# Designing a minibinder for an archaeal ArsR-type protein

A site made of helices beside a β-strand poses a double chemical problem: the strand's backbone needs hydrogen-bond partners, while the surrounding mixture of hydrophobic and charged side chains needs a complementary surface. Our target, an HTH ArsR-type domain-containing protein from a Thermoprotei archaeon, offers such a site to a 67-residue minibinder. All structures and binding outcomes here come from computation, not experiment.

Target sequence, possibly a single domain: MKIKIKRRIPIEEIWRIISDYEYKYGSLEKLKALASLDNTLKVKLEDWLHALRALREYEEEGEEIFAKEEEIDPAIVKRLLSKNMVQLLIEVEKGVDSISDLARKLGRSTPNVYKDLQFLHQHGLISFLKRGRYIIPYLLIEEIYIEF

Starting binder: MKKKGKYIRARIPFKPDPEYDGYLHVNVEISDDPNFEGPDSIVIAINPDVFEELLEIVEKIKKKYAQ

Backbone model:
């Protein structure tokens, strides 16, 4: 059983991807020339162009489009698909005003909710934004794929 | 790893729906393409606890029959 996730890539990670490609290939023109000679590099070129488009859309509207599929440890997914975690993920996607607001909506203690959020954040499945003194979680994960 | 024949996956989006109070929307997809472009699919609304148990059963069956 192979498990993958599709998750949105935070803007800081997009910049790192672009910087790594610039370091490795020097320029888009250089990679484009190399890719005309080697089809395996066409995938790399598409990744770079996609990351640049995502950065441009972020600058214009702050709306992200860039998401990436990556393999994930089945043990992480098992915890992710538990009833309490699924309910948490759905409430976060609906939108909450704070970690305390999320805990109230779930009928759970704030410390237990915070522990679950730290687990998700550690694995790149959510992020946080600050609004005043409040910390607001938001999903990075979009989909789970379980390949049989 | 070999990629022959039909490919089967479960695709699970995390999107709220007023009619889906705590249930998972599991898209069961079948395709001849290993990348699942243009798959045949059905959607199942399932309780997360039941789905977790189902996955454990499927994993045990696959290990027992080693396919």
């Amino acid at each position: 059983m192979k498990i993958k996730i599709k998750r949105r890539i935070p803007i800081e990670e997009i910049w790192r991807i672009i910087s790594d490609y610039e370091y490795k290939y020097g320029s888009l023109e250089k990679l484009k020339a190399l890719a005309s000679l080697d089809n395996t590099l066409k995938v790399k070129l598409e990744d770079w162009l996609h990351a640049l488009r995502a950065l441009r859309e972020y600058e214009e509207e702050g709306e992200e489009i860039f998401a990436k599929e990556e393999e994930i440890d089945p043990a992480i997914v098992k915890r992710l698909l538990s009833k309490n975690m699924v309910q948490l993920l759905i409430e976060v996607e609906k939108g909450v005003d704070s970690i305390s607001d999320l805990a109230r909506k779930l009928g759970r203690s704030t410390p237990n909710v915070y522990k679950d959020l730290q687990f998700l954040h550690q694995h790149g499945l959510i992020s946080f934004l600050k609004r005043g003194r409040y910390i607001i979680p938001y999903l990075l994960i979009e989909e789970i794929y379980i390949e049989f | 790893m070999k990629k022959k024949g039909k490919y089967i996956r479960a695709r699970i989006p995390f999107k709220p729906d007023p009619e889906y109070d705590g249930y998972l929307h599991v898209n069961v997809e079948i395709s001849d393409d290993p990348n699942f472009e243009g798959p045949d699919s059905i959607v199942i609304a399932i309780n997360p606890d039941v789905f977790e148990e189902l996955l454990e059963i499927v994993e045990k069956i696959k290990k027992k029959y080693a396919q």

Each candidate is made from, and compared with, the best design so far. Target residues are labelled as such; all others belong to the binder.

## Candidate 1: Y20R, P48G, L54Y

Loop residue P48 rests against target K83 and V86, while Y20 and L54 have no steady contacts. The modelled interaction gets stronger, and all three mutations are kept. Y54, in the first helix, packs against target I146 and F148 and hydrogen-bonds to the former's backbone. G48 only grazes the target, R20 makes no lasting contact, and D21 gains a salt bridge to target K94. Any of the mutations could contribute.

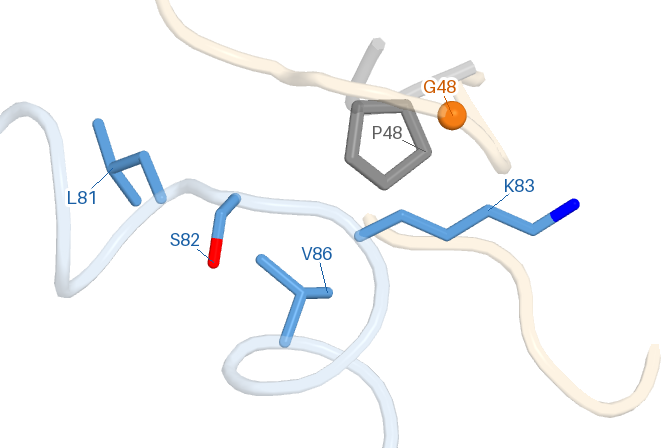
P48G beside target L81, S82, K83 and V86, with old side chains gray, new ones orange and target residues blue. Only one of the repeated predictions is pictured each time, with dashes for its possible hydrogen bonds; a bond that most other predictions lack is treated as absent in the text.

## Candidate 2: R9W, Y23M, L24F

R9, in the first strand, lies against target Y145 and E147; Y23 brushes target I90, and L24 meets target V86. The combination is predicted to be very damaging, with no reliable binding position. Losing a positive charge beside target E147 may be one cause.

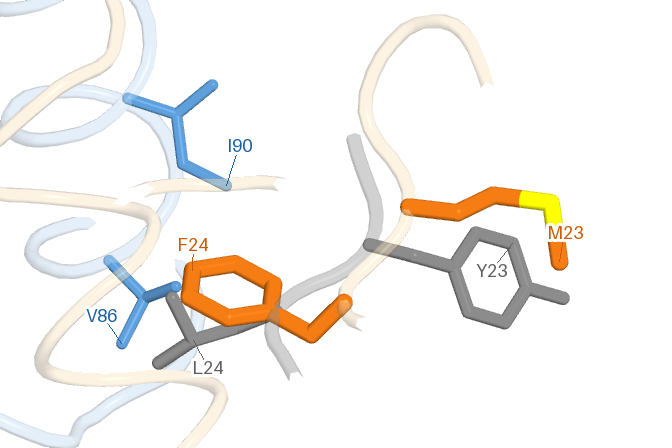
L24F and Y23M overlaid on the earlier pose, near target V86 and I90.

## Candidate 3: I8E, R9L

I8 forms a backbone hydrogen bond with target F148, and R9 contacts target Y145 and E147. These mutations are expected to hurt badly, leaving the placement uncertain. Adding a negative charge and removing a positive one plausibly suits the acidic target E147 poorly.

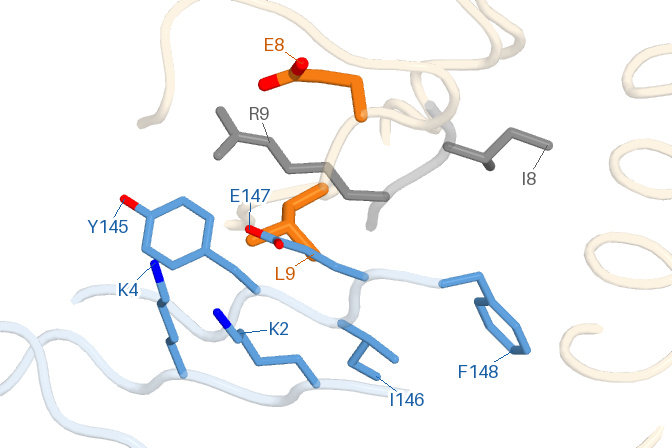
R9L and I8E overlaid on the earlier pose, beside target Y145 to F148.

## Candidate 4: D49T, F51W

D49 skims target L81 to K83, while helix residue F51 nestles among target M1, V77, K78, L81 and I146. The modelled interaction gets much weaker, and no dependable complex emerges. Tryptophan may be too large for this pocket, though D49T could also be responsible.

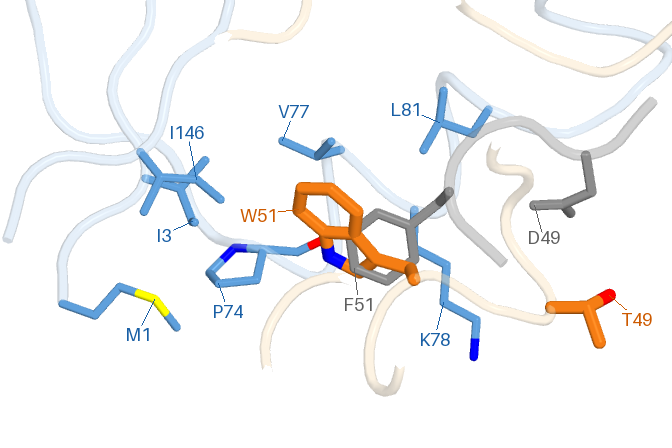
F51W and D49T with target M1, V77, K78, L81 and I146.

## Candidate 5: V26P, G48P, Y54L

V26, in the second strand, has no steady target contact. G48 grazes target L81 to K83, and Y54 contacts target I146 and F148. The set is predicted to be severely damaging, with no trustworthy pose. Two mutations merely restore starting residues, so suspicion falls on P26, which lacks the backbone NH used in strand pairing.

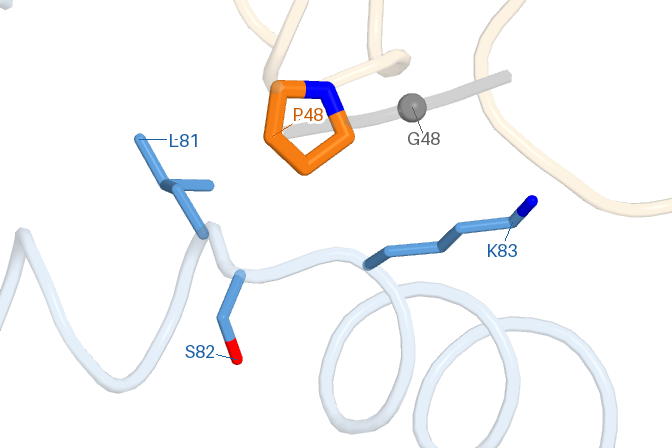
G48P overlaid on the earlier pose, beside target L81, S82 and K83.

## Candidate 6: A10S, K15Q, K62Q

A10 pairs through its backbone with target I146, K15 brushes target E93, and K62 lies against target F148. The changes are expected to hurt and are dropped. S10 retains its bond and adds packing, Q62 keeps its contact, and Q15 has no steady partner. A hydroxyl beside hydrophobic target I146, or the lost positive charges, might explain the decline.

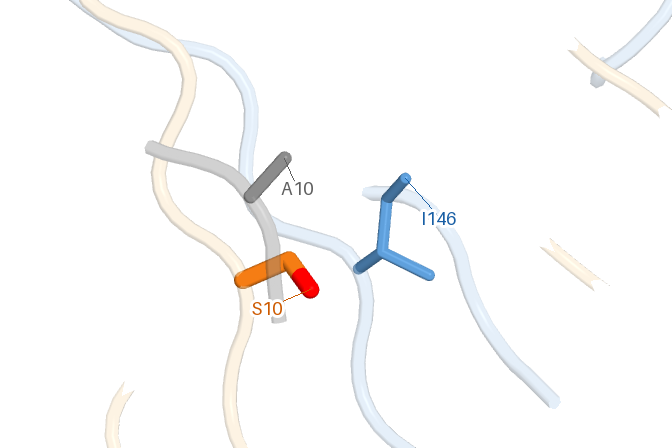
A10S beside target I146.

## Candidate 7: F51L, E52D, Y54L

F51 occupies the pocket around target L81, E52 grazes target K78, and Y54 contacts target I146 and F148. Together the mutations are predicted to be advantageous, and they carry forward. L51 still meets target M1, K78 and L81, but D52 has no steady contact and L54 loses the tyrosine's hydrogen bond. The thinner contacts do not explain the gain, though they show that neither ring is essential.

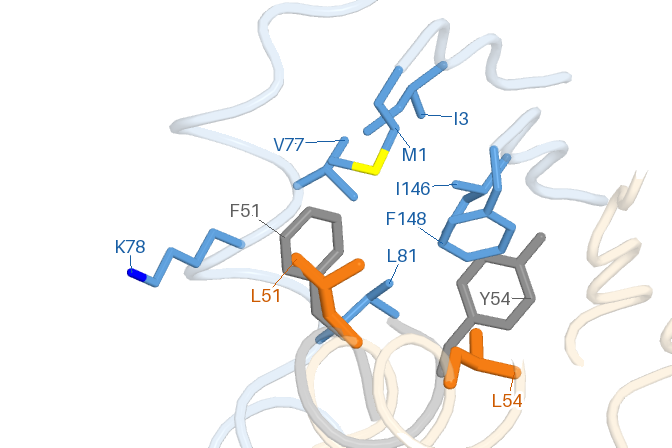
F51L and Y54L among target M1, K78, L81, I146 and F148.

## Candidate 8: D49E, L54V

D49 now hydrogen-bonds to the backbone of target K83, and L54 lightly touches target I146 and F148. The modelled interaction weakens sharply, without a reliable pose. Glutamate's extra length may misplace the bond, or β-branched valine may destabilize the helix.

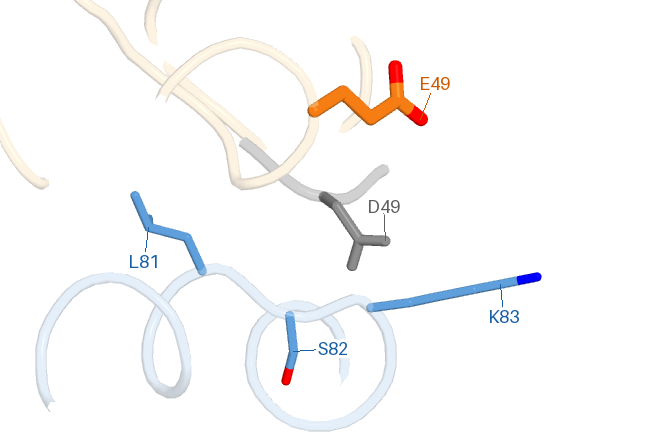
D49E beside target L81, S82 and K83.

## Candidate 9: R11W, I12Y

R11 forms a salt bridge with target E143 and lies along target Y145. I12 pairs with the backbone of target I144 and packs against target L81 and I144. This pair is expected to hurt greatly, and the binder's position becomes uncertain. Tryptophan cannot make the salt bridge, and tyrosine may fit poorly in isoleucine's place.

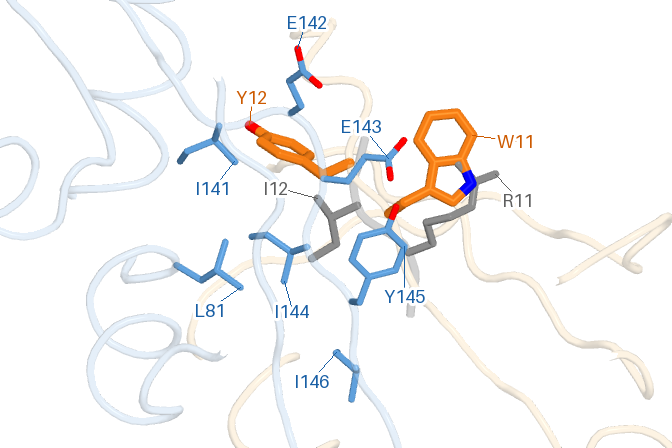
I12Y and R11W with target L81 and I141 to I146.

## Candidate 10: I8W, P13R, L24Y

I8 bonds to and packs against target F148, P13 rests on target E143, and L24 meets target V86. The candidate is predicted to be highly damaging, with no credible placement. All three side chains grow, so crowding is possible, but the cause is unresolved.

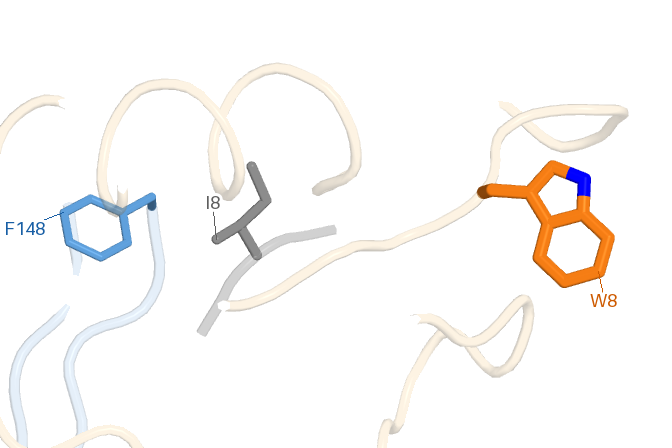
I8W overlaid on the earlier pose, beside target F148.

## Candidate 11: I8M, R9F, L54F

I8 contacts target F148, R9 lies over target Y145 and E147, and L54 grazes target I146 and F148. The modelled interaction becomes far weaker, and its geometry unreliable. As in candidates 2 and 3, arginine 9 is gone, which suggests that it matters, although it never changes alone.

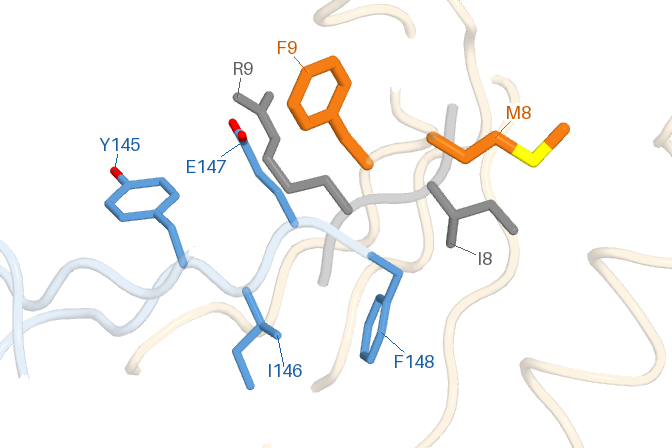
I8M and R9F overlaid on the earlier pose, along target Y145 to F148.

## Candidate 12: I12E, F14I

I12 touches target L81 and I144, while loop residue F14 sits against target L89, L139 and I141. These mutations are expected to hurt severely, with no dependable pose. Burying a carboxylate among hydrophobic groups is probably costly, and isoleucine may not fill the ring's space.

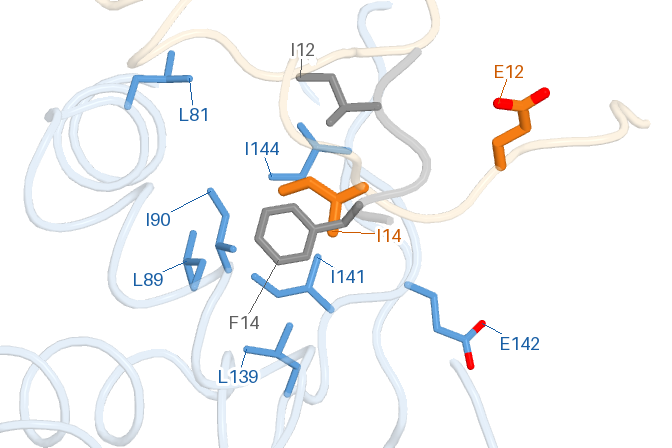
F14I and I12E among target L81, L89, L139, I141 and I144.

## Candidate 13: N35D, L51F, L55K

N35 has no steady contact, L51 meets target M1, K78 and L81, and L55 packs against target F148. The set is predicted to be tolerated, with essentially no change, and is not kept. F51 adds contact with target I146, while K55 only brushes target F148. Either ring or leucine seems acceptable at 51, unless opposing effects cancel.

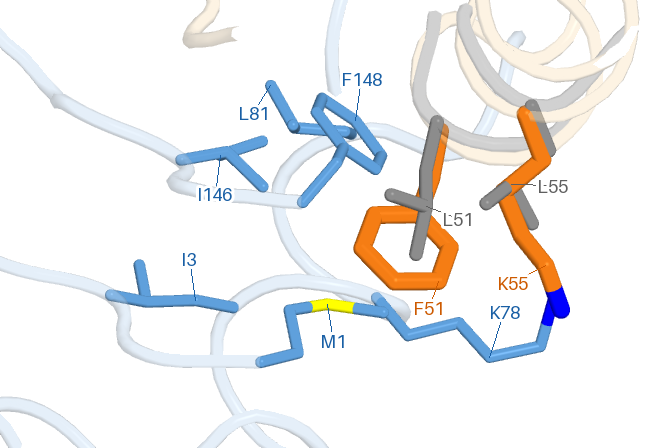
L51F and L55K near target M1, K78, L81, I146 and F148.

## Candidate 14: R11K, I12V

R11 bridges to target E143, and I12 packs against target L81 and I144. These conservative mutations are predicted to be very damaging, leaving no reliable complex. Charge and hydrophobicity are preserved, so exact reach and shape probably matter at one or both positions.

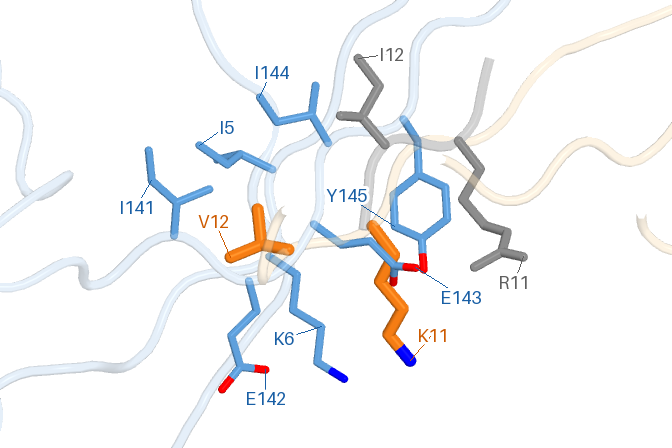
I12V and R11K overlaid on the earlier pose, along target I141 to Y145.

## Candidate 15: G38D, L55K

Loop residue G38 makes no steady target contact, and L55 lies against target F148. The pair is expected to help and is retained. K55 now packs against target M1, and F14 regains a backbone bond with target E142. D38 stays off the interface, but since L55K also appears in neutral candidate 13, an indirect contribution from D38 is possible.

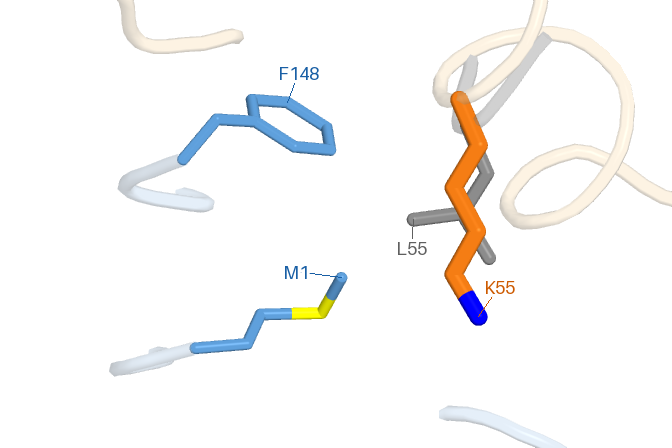
L55K with target M1 and F148.

## Candidate 16: P13N, F14M, N47Q

P13 grazes target E142 and E143, and N47 brushes target K83 and Q87. F14 packs against target L89, E93, I141, E142 and I144, and bonds to the backbone of target E142. The modelled interaction gets much weaker. M14 touches only target V86, N13 loses contact, and Q47 just grazes target K83. The ring, perhaps positioned by the proline, appears to anchor this loop.

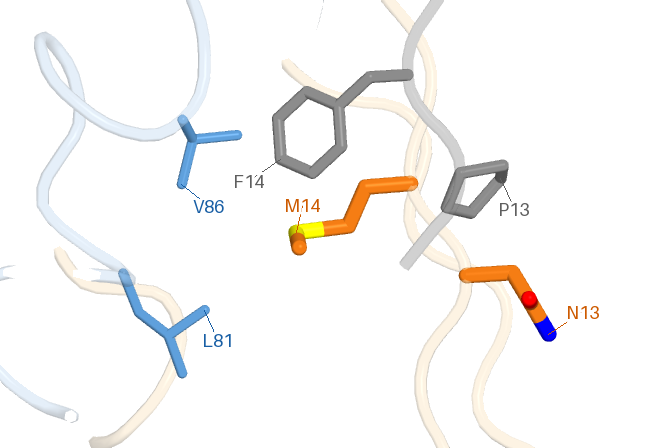
F14M and P13N near target L81 and V86, with the old binder overlaid on the new pose.

## Candidate 17: I8Y, V28I, I46L

I8 forms its backbone bond with target F148; strand residues V28 and I46 have no steady target contacts. The mutations are predicted to be advantageous, and all are kept. Y8 preserves the bond, R9 gains packing with target Y145, and L51 with target M1 and I146. I28 and L46 remain off the interface and may adjust the binder's internal packing.

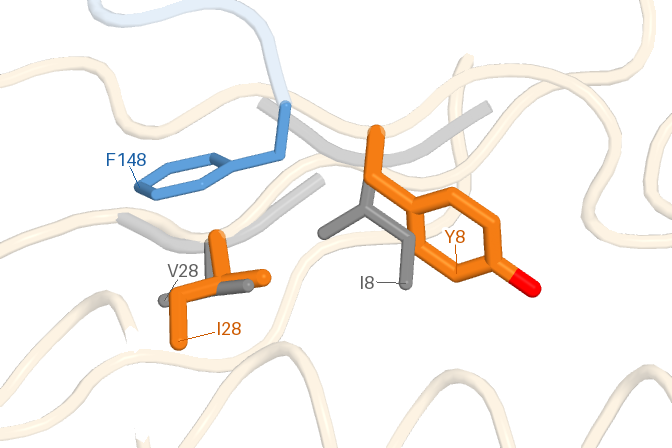
I8Y and V28I, with target F148.

## Candidate 18: I12L, V50P, L54F

I12 pairs with target I144, V50 packs against target L81 and hydrogen-bonds to its backbone, and L54 grazes target I146 and F148. The combination is expected to hurt badly. L12 keeps its bond and F54 packs more closely, but P50 loses its bond, as do K15 and D17 with target E93. Proline's missing NH is a likely cause, although the other mutations may contribute.

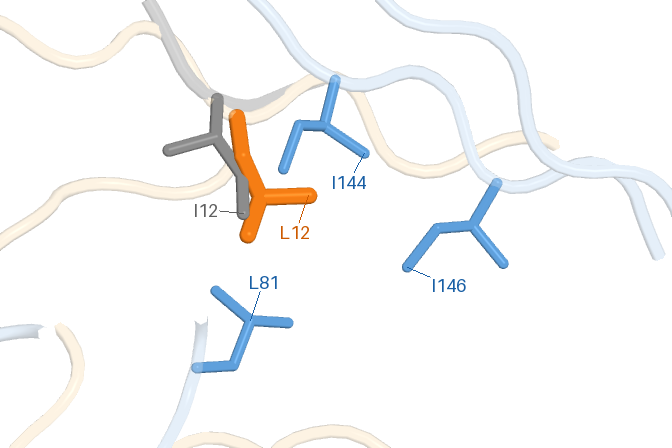
I12L beside target L81, I144 and I146.

## What this target wants from a binder

Candidate 17 is the best design overall, with a confidently modelled interface and much stronger predicted binding than the start. It carries I8Y, Y20R, V28I, G38D, I46L, P48G, F51L, E52D and L55K.

Final binder: MKKKGKYYRARIPFKPDPERDGYLHVNIEISDDPNFEDPDSIVIALNGDVLDELKEIVEKIKKKYAQ

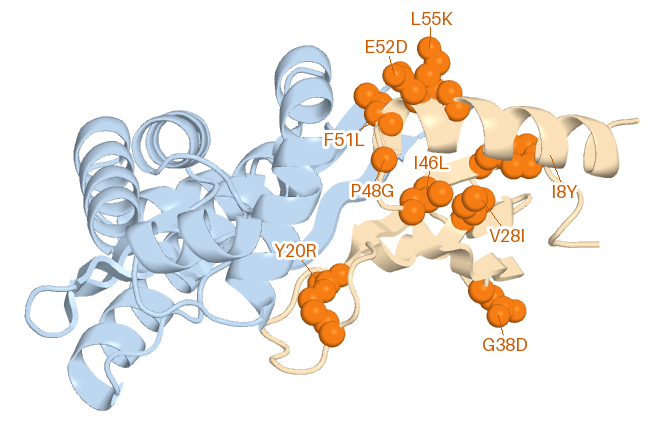
The final complex, with the target pale blue, the binder pale orange and mutated side chains as orange spheres.

The predictions favor a strand whose backbone at 8, 10, 12 and 14 pairs with target F148, I146, I144 and E142. Along it, they favor arginines at 9 and 11 beside target E147 and E143, isoleucine at 12, and phenylalanine at 14 against target L89, I141 and I144. The following loop engages target E93 through backbone bonds and a salt bridge from R20, while L24 covers target V86 and I90.

Around the helix, the favored arrangement has D49 bonding to the backbone of target K83, V50 to that of target L81, and D52 pairing with target K78. Leucine or phenylalanine suits 51, K55 meets target M1, and V58 and K62 cover target F148.

The predictions discourage replacing R9, R11, I12 or F14, placing tryptophan at 51, and introducing proline at 26 or 50. Because mutations always come in groups, these warnings are inferences from the overall pattern.